# Binding a loop-rich surface on a Rieske domain protein

A site made mostly of loops poses an awkward chemical problem. Its exposed backbone groups already form hydrogen bonds with water, so a binder that covers them must supply replacements, while also accommodating scattered nonpolar and charged side chains. The target here, a Rieske domain-containing protein from Pseudoxanthomonas, presents such a site to an 82-residue minibinder. All structures and shifts in binding described below come from computation, not from measurement.

Target sequence, possibly one domain of the protein: MALVLSTLTACADKALEPDYAREAVQPVVVQAAADGEARIRFASPPESLYYAAGVSYRARRDELQVVIDRCPIRGDCITMAKGTRLGDGRTTEVRVPLDGRRLIVIHADGVESLVP

Starting binder: VEEVVELDSASEYLAAGAAPDFFEWRLPSGSVIYNFADKDEDGRLYVILEKVTPDGRVRAYFFYVDENSNERTRRLFDELAA

This is the structural model for those sequences.
Amino acid sequence: MALVLSTLTACADKALEPDYAREAVQPVVVQAAADGEARIRFASPPESLYYAAGVSYRARRDELQVVIDRCPIRGDCITMAKGTRLGDGRTTEVRVPLDGRRLIVIHADGVESLVP
Amino acid sequence: VEEVVELDSASEYLAAGAAPDFFEWRLPSGSVIYNFADKDEDGRLYVILEKVTPDGRVRAYFFYVDENSNERTRRLFDELAA
């Protein structure tokens, strides 16, 4: 029991590391979906070595805290929920378990509250 | 000093059978812009931006990564997407 505690702590607490500034991934929008889910959409800016790949999130009380993960084009992408590119070729969509919580996107330079 | 090399295509630089990592943007015109990222023999990171039109025409730019690379990528991306 105690040995499993260290593993769980490492996985959960280290997932939320904001990297993008708010303006870099705009527009960020959210739409409610069935069964308590939400769809979050965002853009990946033109960058030499990186892209906005997905989201990592955690529930805290009545908030779902979300970070848009910046992944290297070359190498492993560590993201909790990998996004799907939409047909417009610039927008990425991710589904998250909102379950009636407030949605908070944590950016490198501030926090953005979104209402479905 | 900016050293952007124009290529006829990414395959002009990449070895046959190479499978570099890439990210792509799809344009409203149906063209696709690829950002290939890899290392050369000396371990230096480089980027190839390659536009492919729906009818197969190709234009590409090669440059090594430095502190100006993101701005260069944005500028060249805008040029290719125009």

The site spans three stretches of the target: S44 to Y51, I73 to G75, and R85 to T92. Every change is made in the binder, and each variant is built from and compared with the working design, meaning the best one so far.

## 1. V65->M

V65->M is predicted to be deleterious. The valine lies in a binder loop against target L49, and with methionine the complex has no reliably modelled arrangement. Both side chains are nonpolar, so the longer, more flexible methionine may simply fit less well. Valine stays.

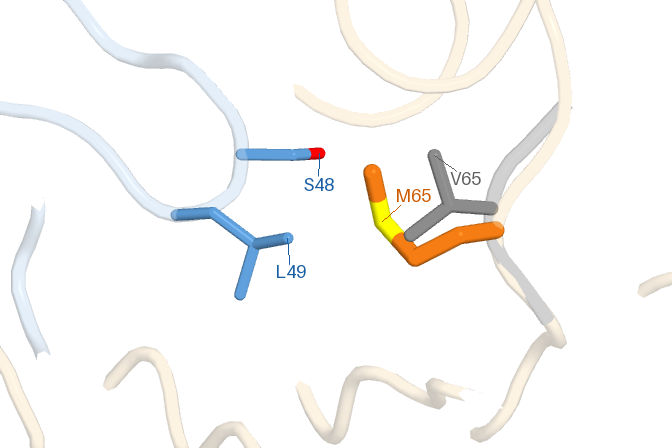
V65->M beside target S48 and L49, with the old side chain in gray, the new one in orange and target residues in blue. Dashes in these pictures mark polar contacts in a single prediction; the text follows the consensus of the predictions, so the two can differ.

## 2. F23->L and F77->W

With F23->L and F77->W together, the modelled interaction gets stronger. In the binder's second strand, F23 touches target S44, Y51, I73 and R85, and leucine keeps all but S44. In the helix, tryptophan rests against target P46, as phenylalanine does.

Binder W25 also changes partners, leaving target P46 for S44, R85 and G89. A smaller residue at 23 and a larger one at 77 may let this ring settle better, although neither change can be credited separately. Both enter the working design.

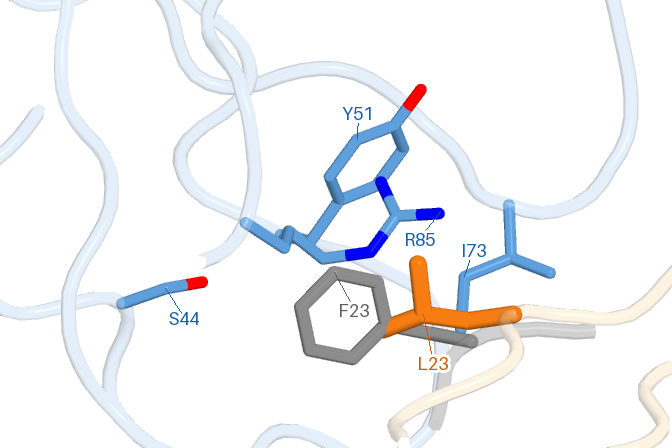
F23->L among target S44, Y51, I73 and R85.

## 3. D38->Q

D38->Q underperforms by a wide margin in silico. The aspartate, in the third strand, forms a salt bridge with target R74, whereas the glutamine variant cannot be placed with confidence. Glutamine can form hydrogen bonds but has no charge, which suggests that the charge pairing matters. D38 is retained.

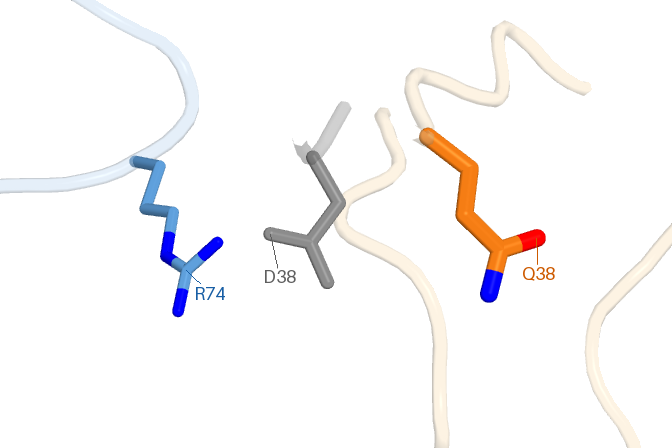
D38->Q next to target R74.

## 4. E24->A

E24->A is predicted to be strongly deleterious. This second-strand residue hydrogen-bonds through its backbone to target R85, and with alanine the binding geometry becomes uncertain. Alanine has the same backbone groups, so the contact alone does not explain the result. The glutamate may support the strand or complement the target's arginines from a distance, and it is kept.

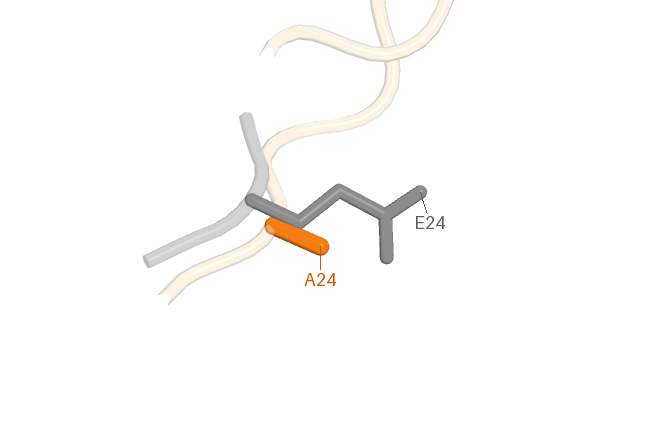
E24->A, with no target residue near enough to be drawn.

## 5. L27->S

The modelled interaction gets much weaker with L27->S. The leucine, also in the second strand, only grazes target G87 and G89, yet serine leaves no dependable model of the complex. Perhaps leucine's nonpolar bulk holds this part of the binder in shape. The working design is unchanged.

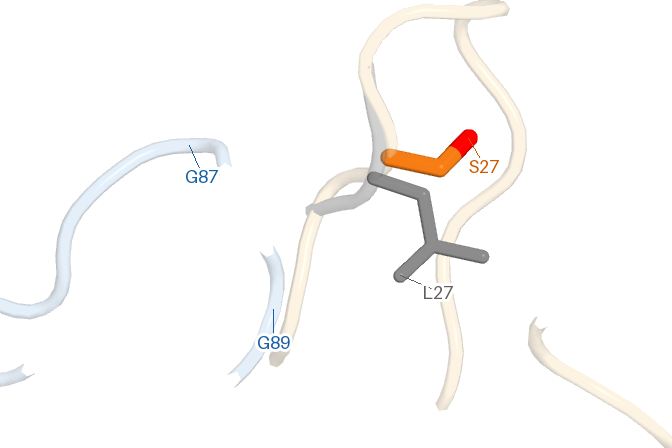
L27->S near target G87 and G89, with the variant superimposed on the working design's pose.

## 6. L23->F

The reversal L23->F greatly underperforms in silico. Leucine contacts target Y51, I73 and R85, but restoring phenylalanine makes the binder's placement unreliable. This isolates position 23 and shows that leucine is preferred when W77 is present. Since the starting binder accommodates F23 alongside F77, the difficulty may be crowding among the larger rings. L23 stays.

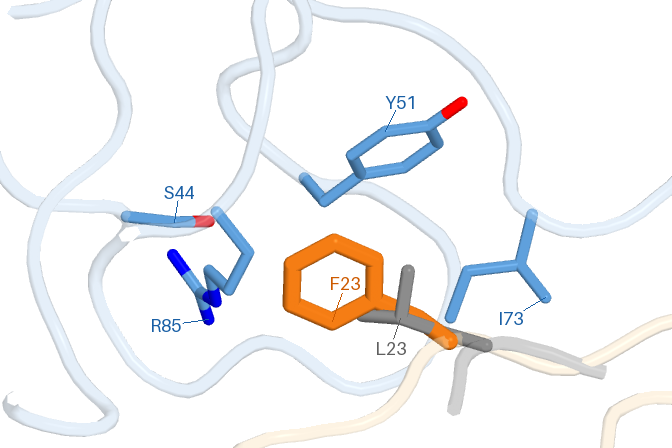
L23->F with target S44, Y51, I73 and R85.

## 7. P28->S

P28->S is predicted to be strongly beneficial. Proline, in the loop after the second strand, lies against target G87 and D88. Serine stays against G87 and forms two hydrogen bonds to its backbone, one from its own backbone and one from its side chain. Proline has neither an amide hydrogen nor a hydroxyl, so these new groups plausibly explain the gain.

Elsewhere, binder W25 and W77 gain hydrogen bonds to the backbones of target L86 and G89, respectively, and binder L45 meets target R74. S28 joins the working design.

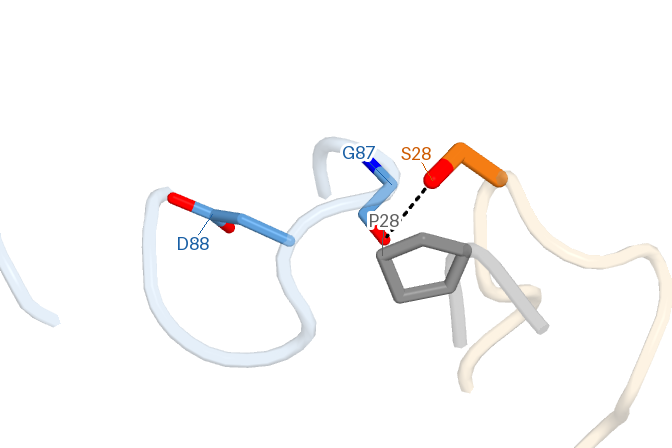
P28->S alongside target G87 and D88.

## 8. D21->V and W77->I

Combining D21->V with W77->I makes the modelled interaction far weaker. Binder loop residue D21 sits against target I73 and R74, while W77 covers target P46 and bonds to the G89 backbone. The variant has no well-defined placement. Valine removes a negative charge near an arginine, and isoleucine lacks both the broad ring and its NH donor, so either could be responsible. Neither is kept.

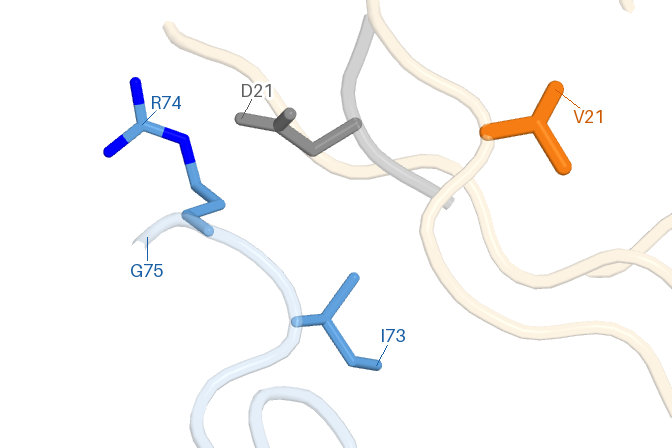
D21->V near target I73, R74 and G75, with the variant overlaid on the working design's pose.

## 9. N70->V

For N70->V, the predicted effect is strongly deleterious. The helix asparagine touches target E47 and hydrogen-bonds to the S48 backbone, whereas valine makes no consistent contact. Binder D21 and L23 also lose target I73, and binder A37 loses target R74. Removing a polar anchor may thus shift the binder more widely. N70 remains.

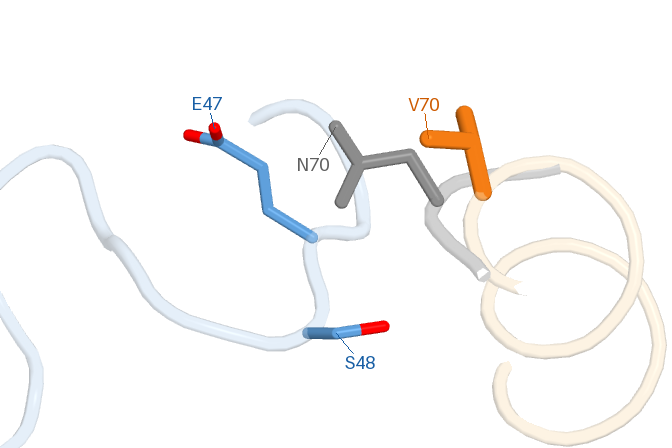
N70->V beside target E47 and S48.

## 10. L27->V

L27->V underperforms badly in silico. Leucine brushes target G87, D88 and G89, and valine still brushes both glycines. Farther away, however, target R74 loses its salt bridge with binder D38 and its contact with binder L45. Taken with the serine result, this suggests a structural role that needs leucine's shape as well as its nonpolar character. Leucine is kept.

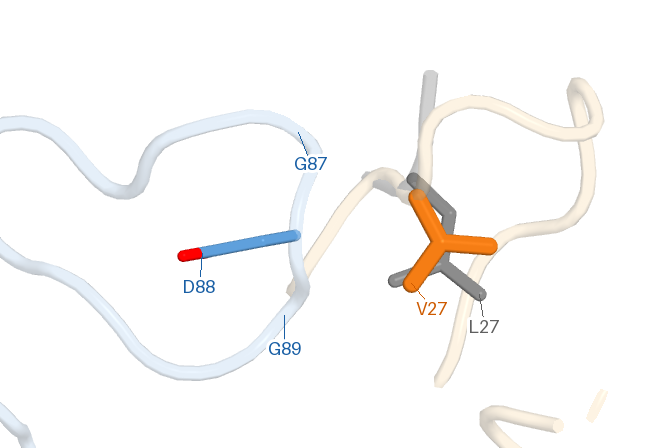
L27->V with target G87, D88 and G89.

## 11. D78->Q and A81->W

The pair D78->Q and A81->W is predicted to be highly deleterious. Near the end of the helix, D78 forms a salt bridge with target R90, which A81 scarcely reaches. Glutamine has no stable partner, while the new tryptophan lies against target P46 and R90. Contacts from binder D21 to target I73 and binder W25 to target T91 also disappear. Added surface apparently fails to offset these losses, though the two changes are not separated. Both are discarded.

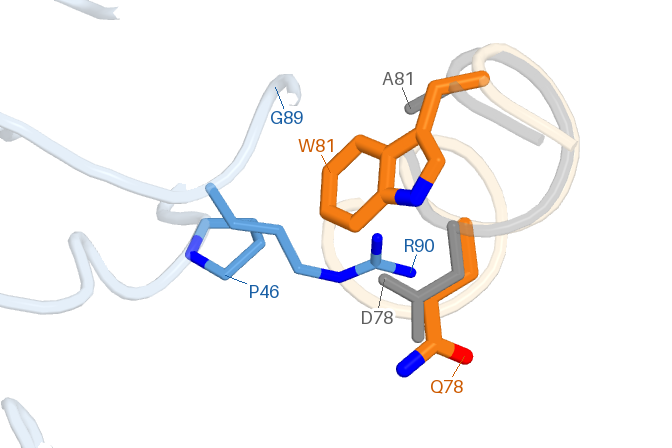
D78->Q and A81->W near target P46, G89 and R90.

## 12. A37->R

A37->R makes the modelled interaction much weaker. The third-strand alanine touches target R74, but arginine reaches to target L49 instead, and binder L45 loses R74 too. A long cation is probably unwelcome beside the target's arginine. The close approach of like charges between binder K39 and target R74 also goes, without rescuing the variant. A37 stays.

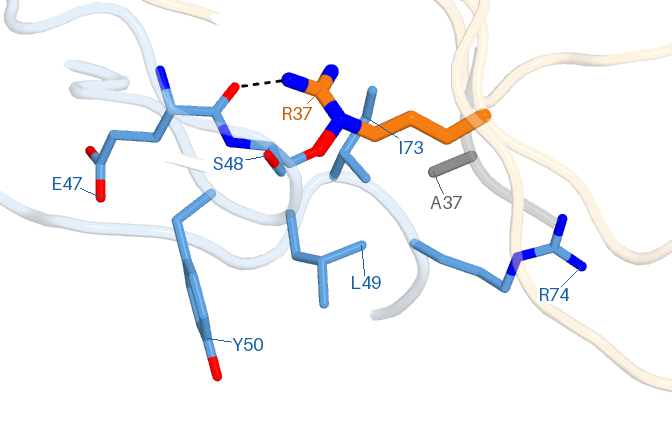
A37->R among target E47, S48, L49, Y50, I73 and R74.

## 13. F22->V

In silico, F22->V underperforms the working design. Either side chain at this second-strand position only skims target I73. The losses lie elsewhere: binder L45 leaves target R74, and binder S69 loses a hydrogen bond to target S48. The ring may help position other interface residues, and it is retained.

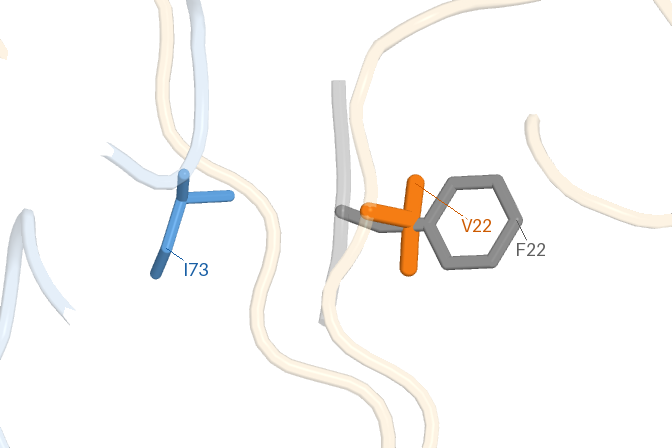
F22->V near target I73.

## 14. D21->Y and W77->F

Together, D21->Y and W77->F are predicted to be deleterious. Tyrosine keeps the contacts with target I73 and R74. Phenylalanine touches target P46 and G89 but cannot make tryptophan's hydrogen bond. Binder N70 gains a backbone hydrogen bond to target S48, while binder S69 loses a bond to that residue, and binder W25 and L45 lose target T91 and R74, respectively. The cost cannot be assigned to one change, and neither is adopted.

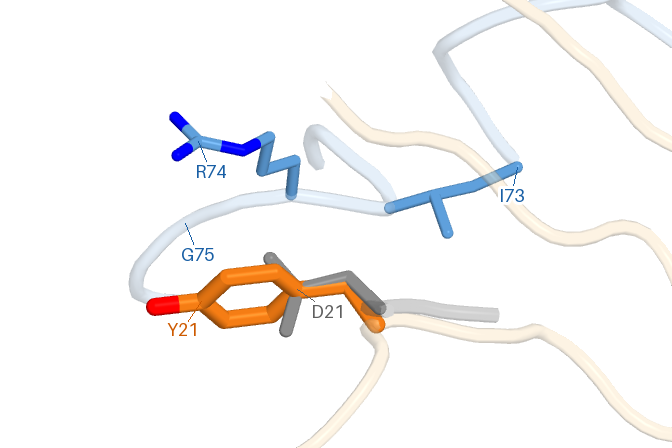
D21->Y beside target I73, R74 and G75.

## 15. N35->D and W77->F

The modelled interaction gets far weaker when N35->D accompanies W77->F. Third-strand N35 hydrogen-bonds to the backbones of target E47 and S48 and touches I73, but no trustworthy arrangement emerges for the variant. Aspartate lacks the amide donor and brings a negative charge near target E47. This may compound the loss of the W77 donor, although N35->D is not isolated here. Both changes are dropped.

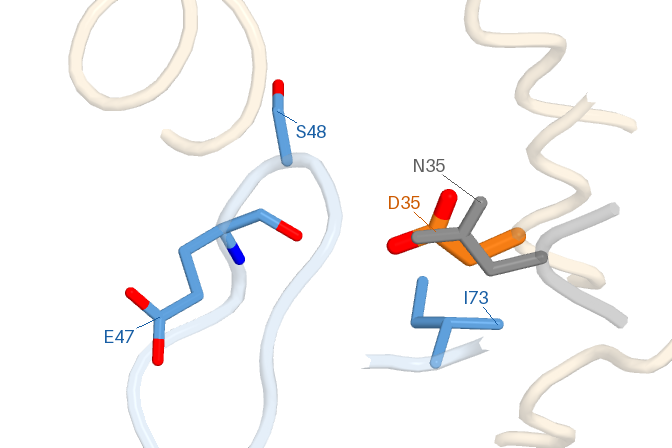
N35->D with target E47, S48 and I73.

## 16. L23->A

L23->A is predicted to be deleterious. Of leucine's target partners, Y51, I73 and R85, alanine reaches only I73. Alongside variant 6, this suggests a preferred size in the present setting: alanine underfills the space, while phenylalanine may crowd it. Leucine remains.

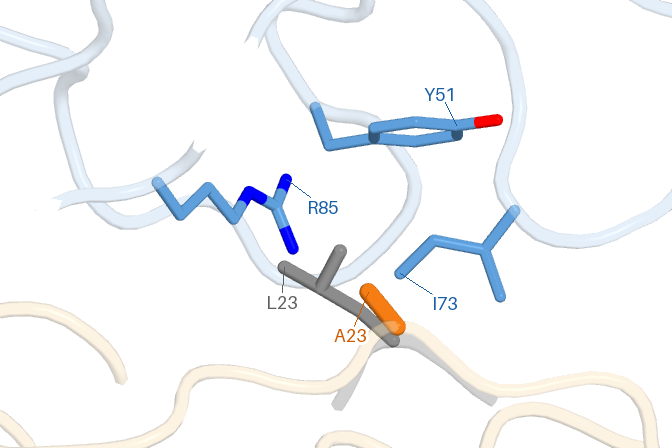
L23->A among target Y51, I73 and R85.

## 17. N35->Y

The N35->Y variant underperforms severely in silico. Tyrosine preserves the hydrogen bond to the target E47 backbone and the contact with I73, but touches S48 without bonding to it. Binder L23, L45 and V47 lose target I73, R74 and S48, respectively, as if the ring wedges the surfaces apart. N35 is kept.

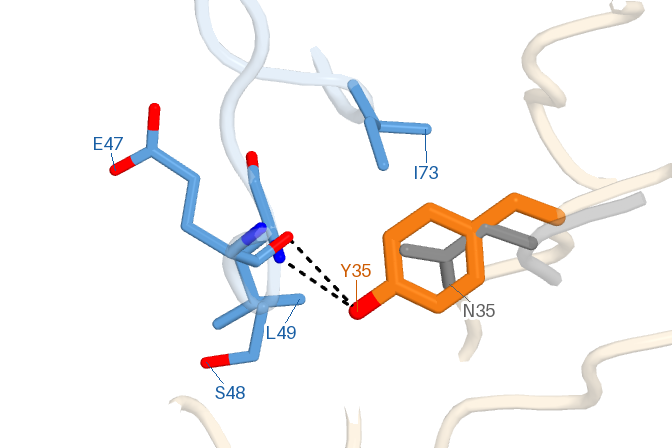
N35->Y next to target E47, S48, L49 and I73.

## 18. E24->L and N70->M

With E24->L and N70->M, the modelled interaction weakens sharply. In the working design, the E24 backbone bonds to target R85, and N70 bonds to the target S48 backbone. The variant's position on the target is unresolved. The result agrees with the earlier nonpolar replacements at each position, but does not reveal which change costs more. Neither is carried forward.

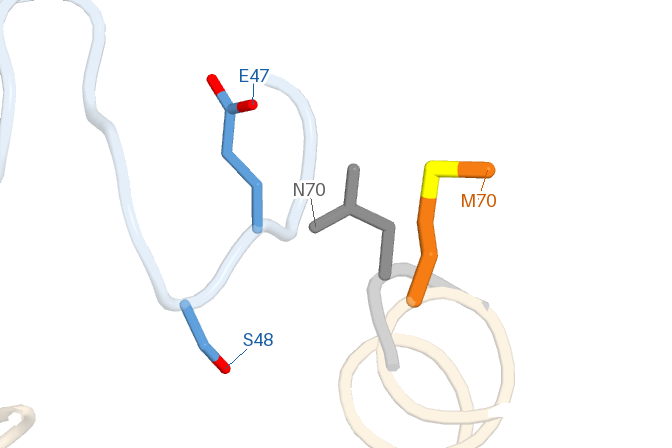
N70->M near target E47 and S48.

## 19. F63->G

F63->G has a deleterious predicted effect. The fifth-strand phenylalanine makes only marginal contact with target S48, and glycine makes none that persists. Binder L45 loses target R74, and binder S69 loses a hydrogen bond to target S48. Replacing a large ring with flexible glycine may loosen the supporting sheet. F63 stays.

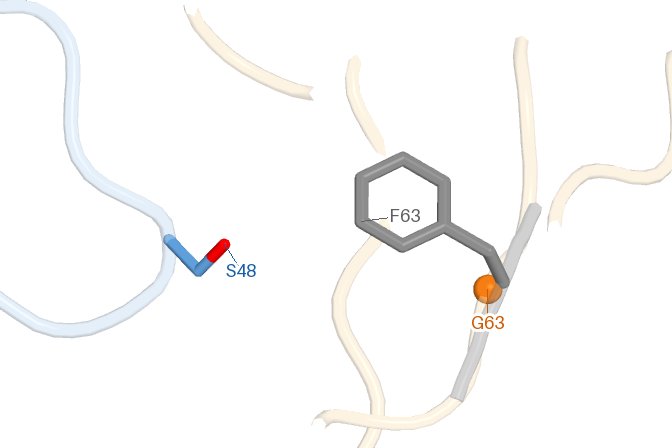
F63->G beside target S48.

## What the target wants from a binder

The best design overall is variant 7, which carries F23->L, P28->S and F77->W. It far outperforms the starting binder in silico, and its interface is confidently predicted.

Final sequence: VEEVVELDSASEYLAAGAAPDFLEWRLSSGSVIYNFADKDEDGRLYVILEKVTPDGRVRAYFFYVDENSNERTRRLWDELAA

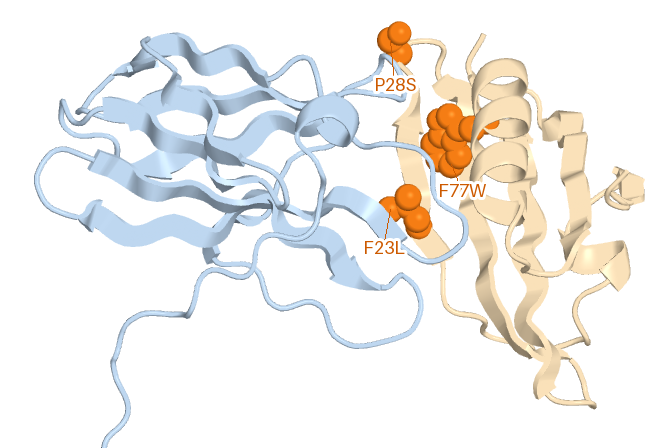
The whole final complex, with the target in pale blue, the binder in pale orange and the side chains changed from the start as orange spheres.

The predictions favor a binder that supplies hydrogen bonds to the target's loop backbones. Binder W25, S28 and W77 serve target L86, G87 and G89, with serine much preferred to proline at 28 and the W77 ring also covering target P46. At target E47 and S48, the favored partners are the compact amides of binder N35 and N70, accompanied by the hydroxyls of S69 and T73.

Nonpolar contacts appear to need the right size: leucine at binder position 23 against target Y51, I73 and R85, a small alanine at 37, and valine at 65. Acidic binder residues D38 and D78 pair with target R74 and R90, with the clearer evidence for D38. The predictions also favor keeping binder E24 and, less certainly, D21.

They argue against replacing the hydrogen-bonding amides with nonpolar or bulky groups, neutralizing the salt bridges, or putting arginine at binder position 37. They also disfavor trimming binder F22, L27 and F63, which hardly meet the target but may hold the binding surface in shape.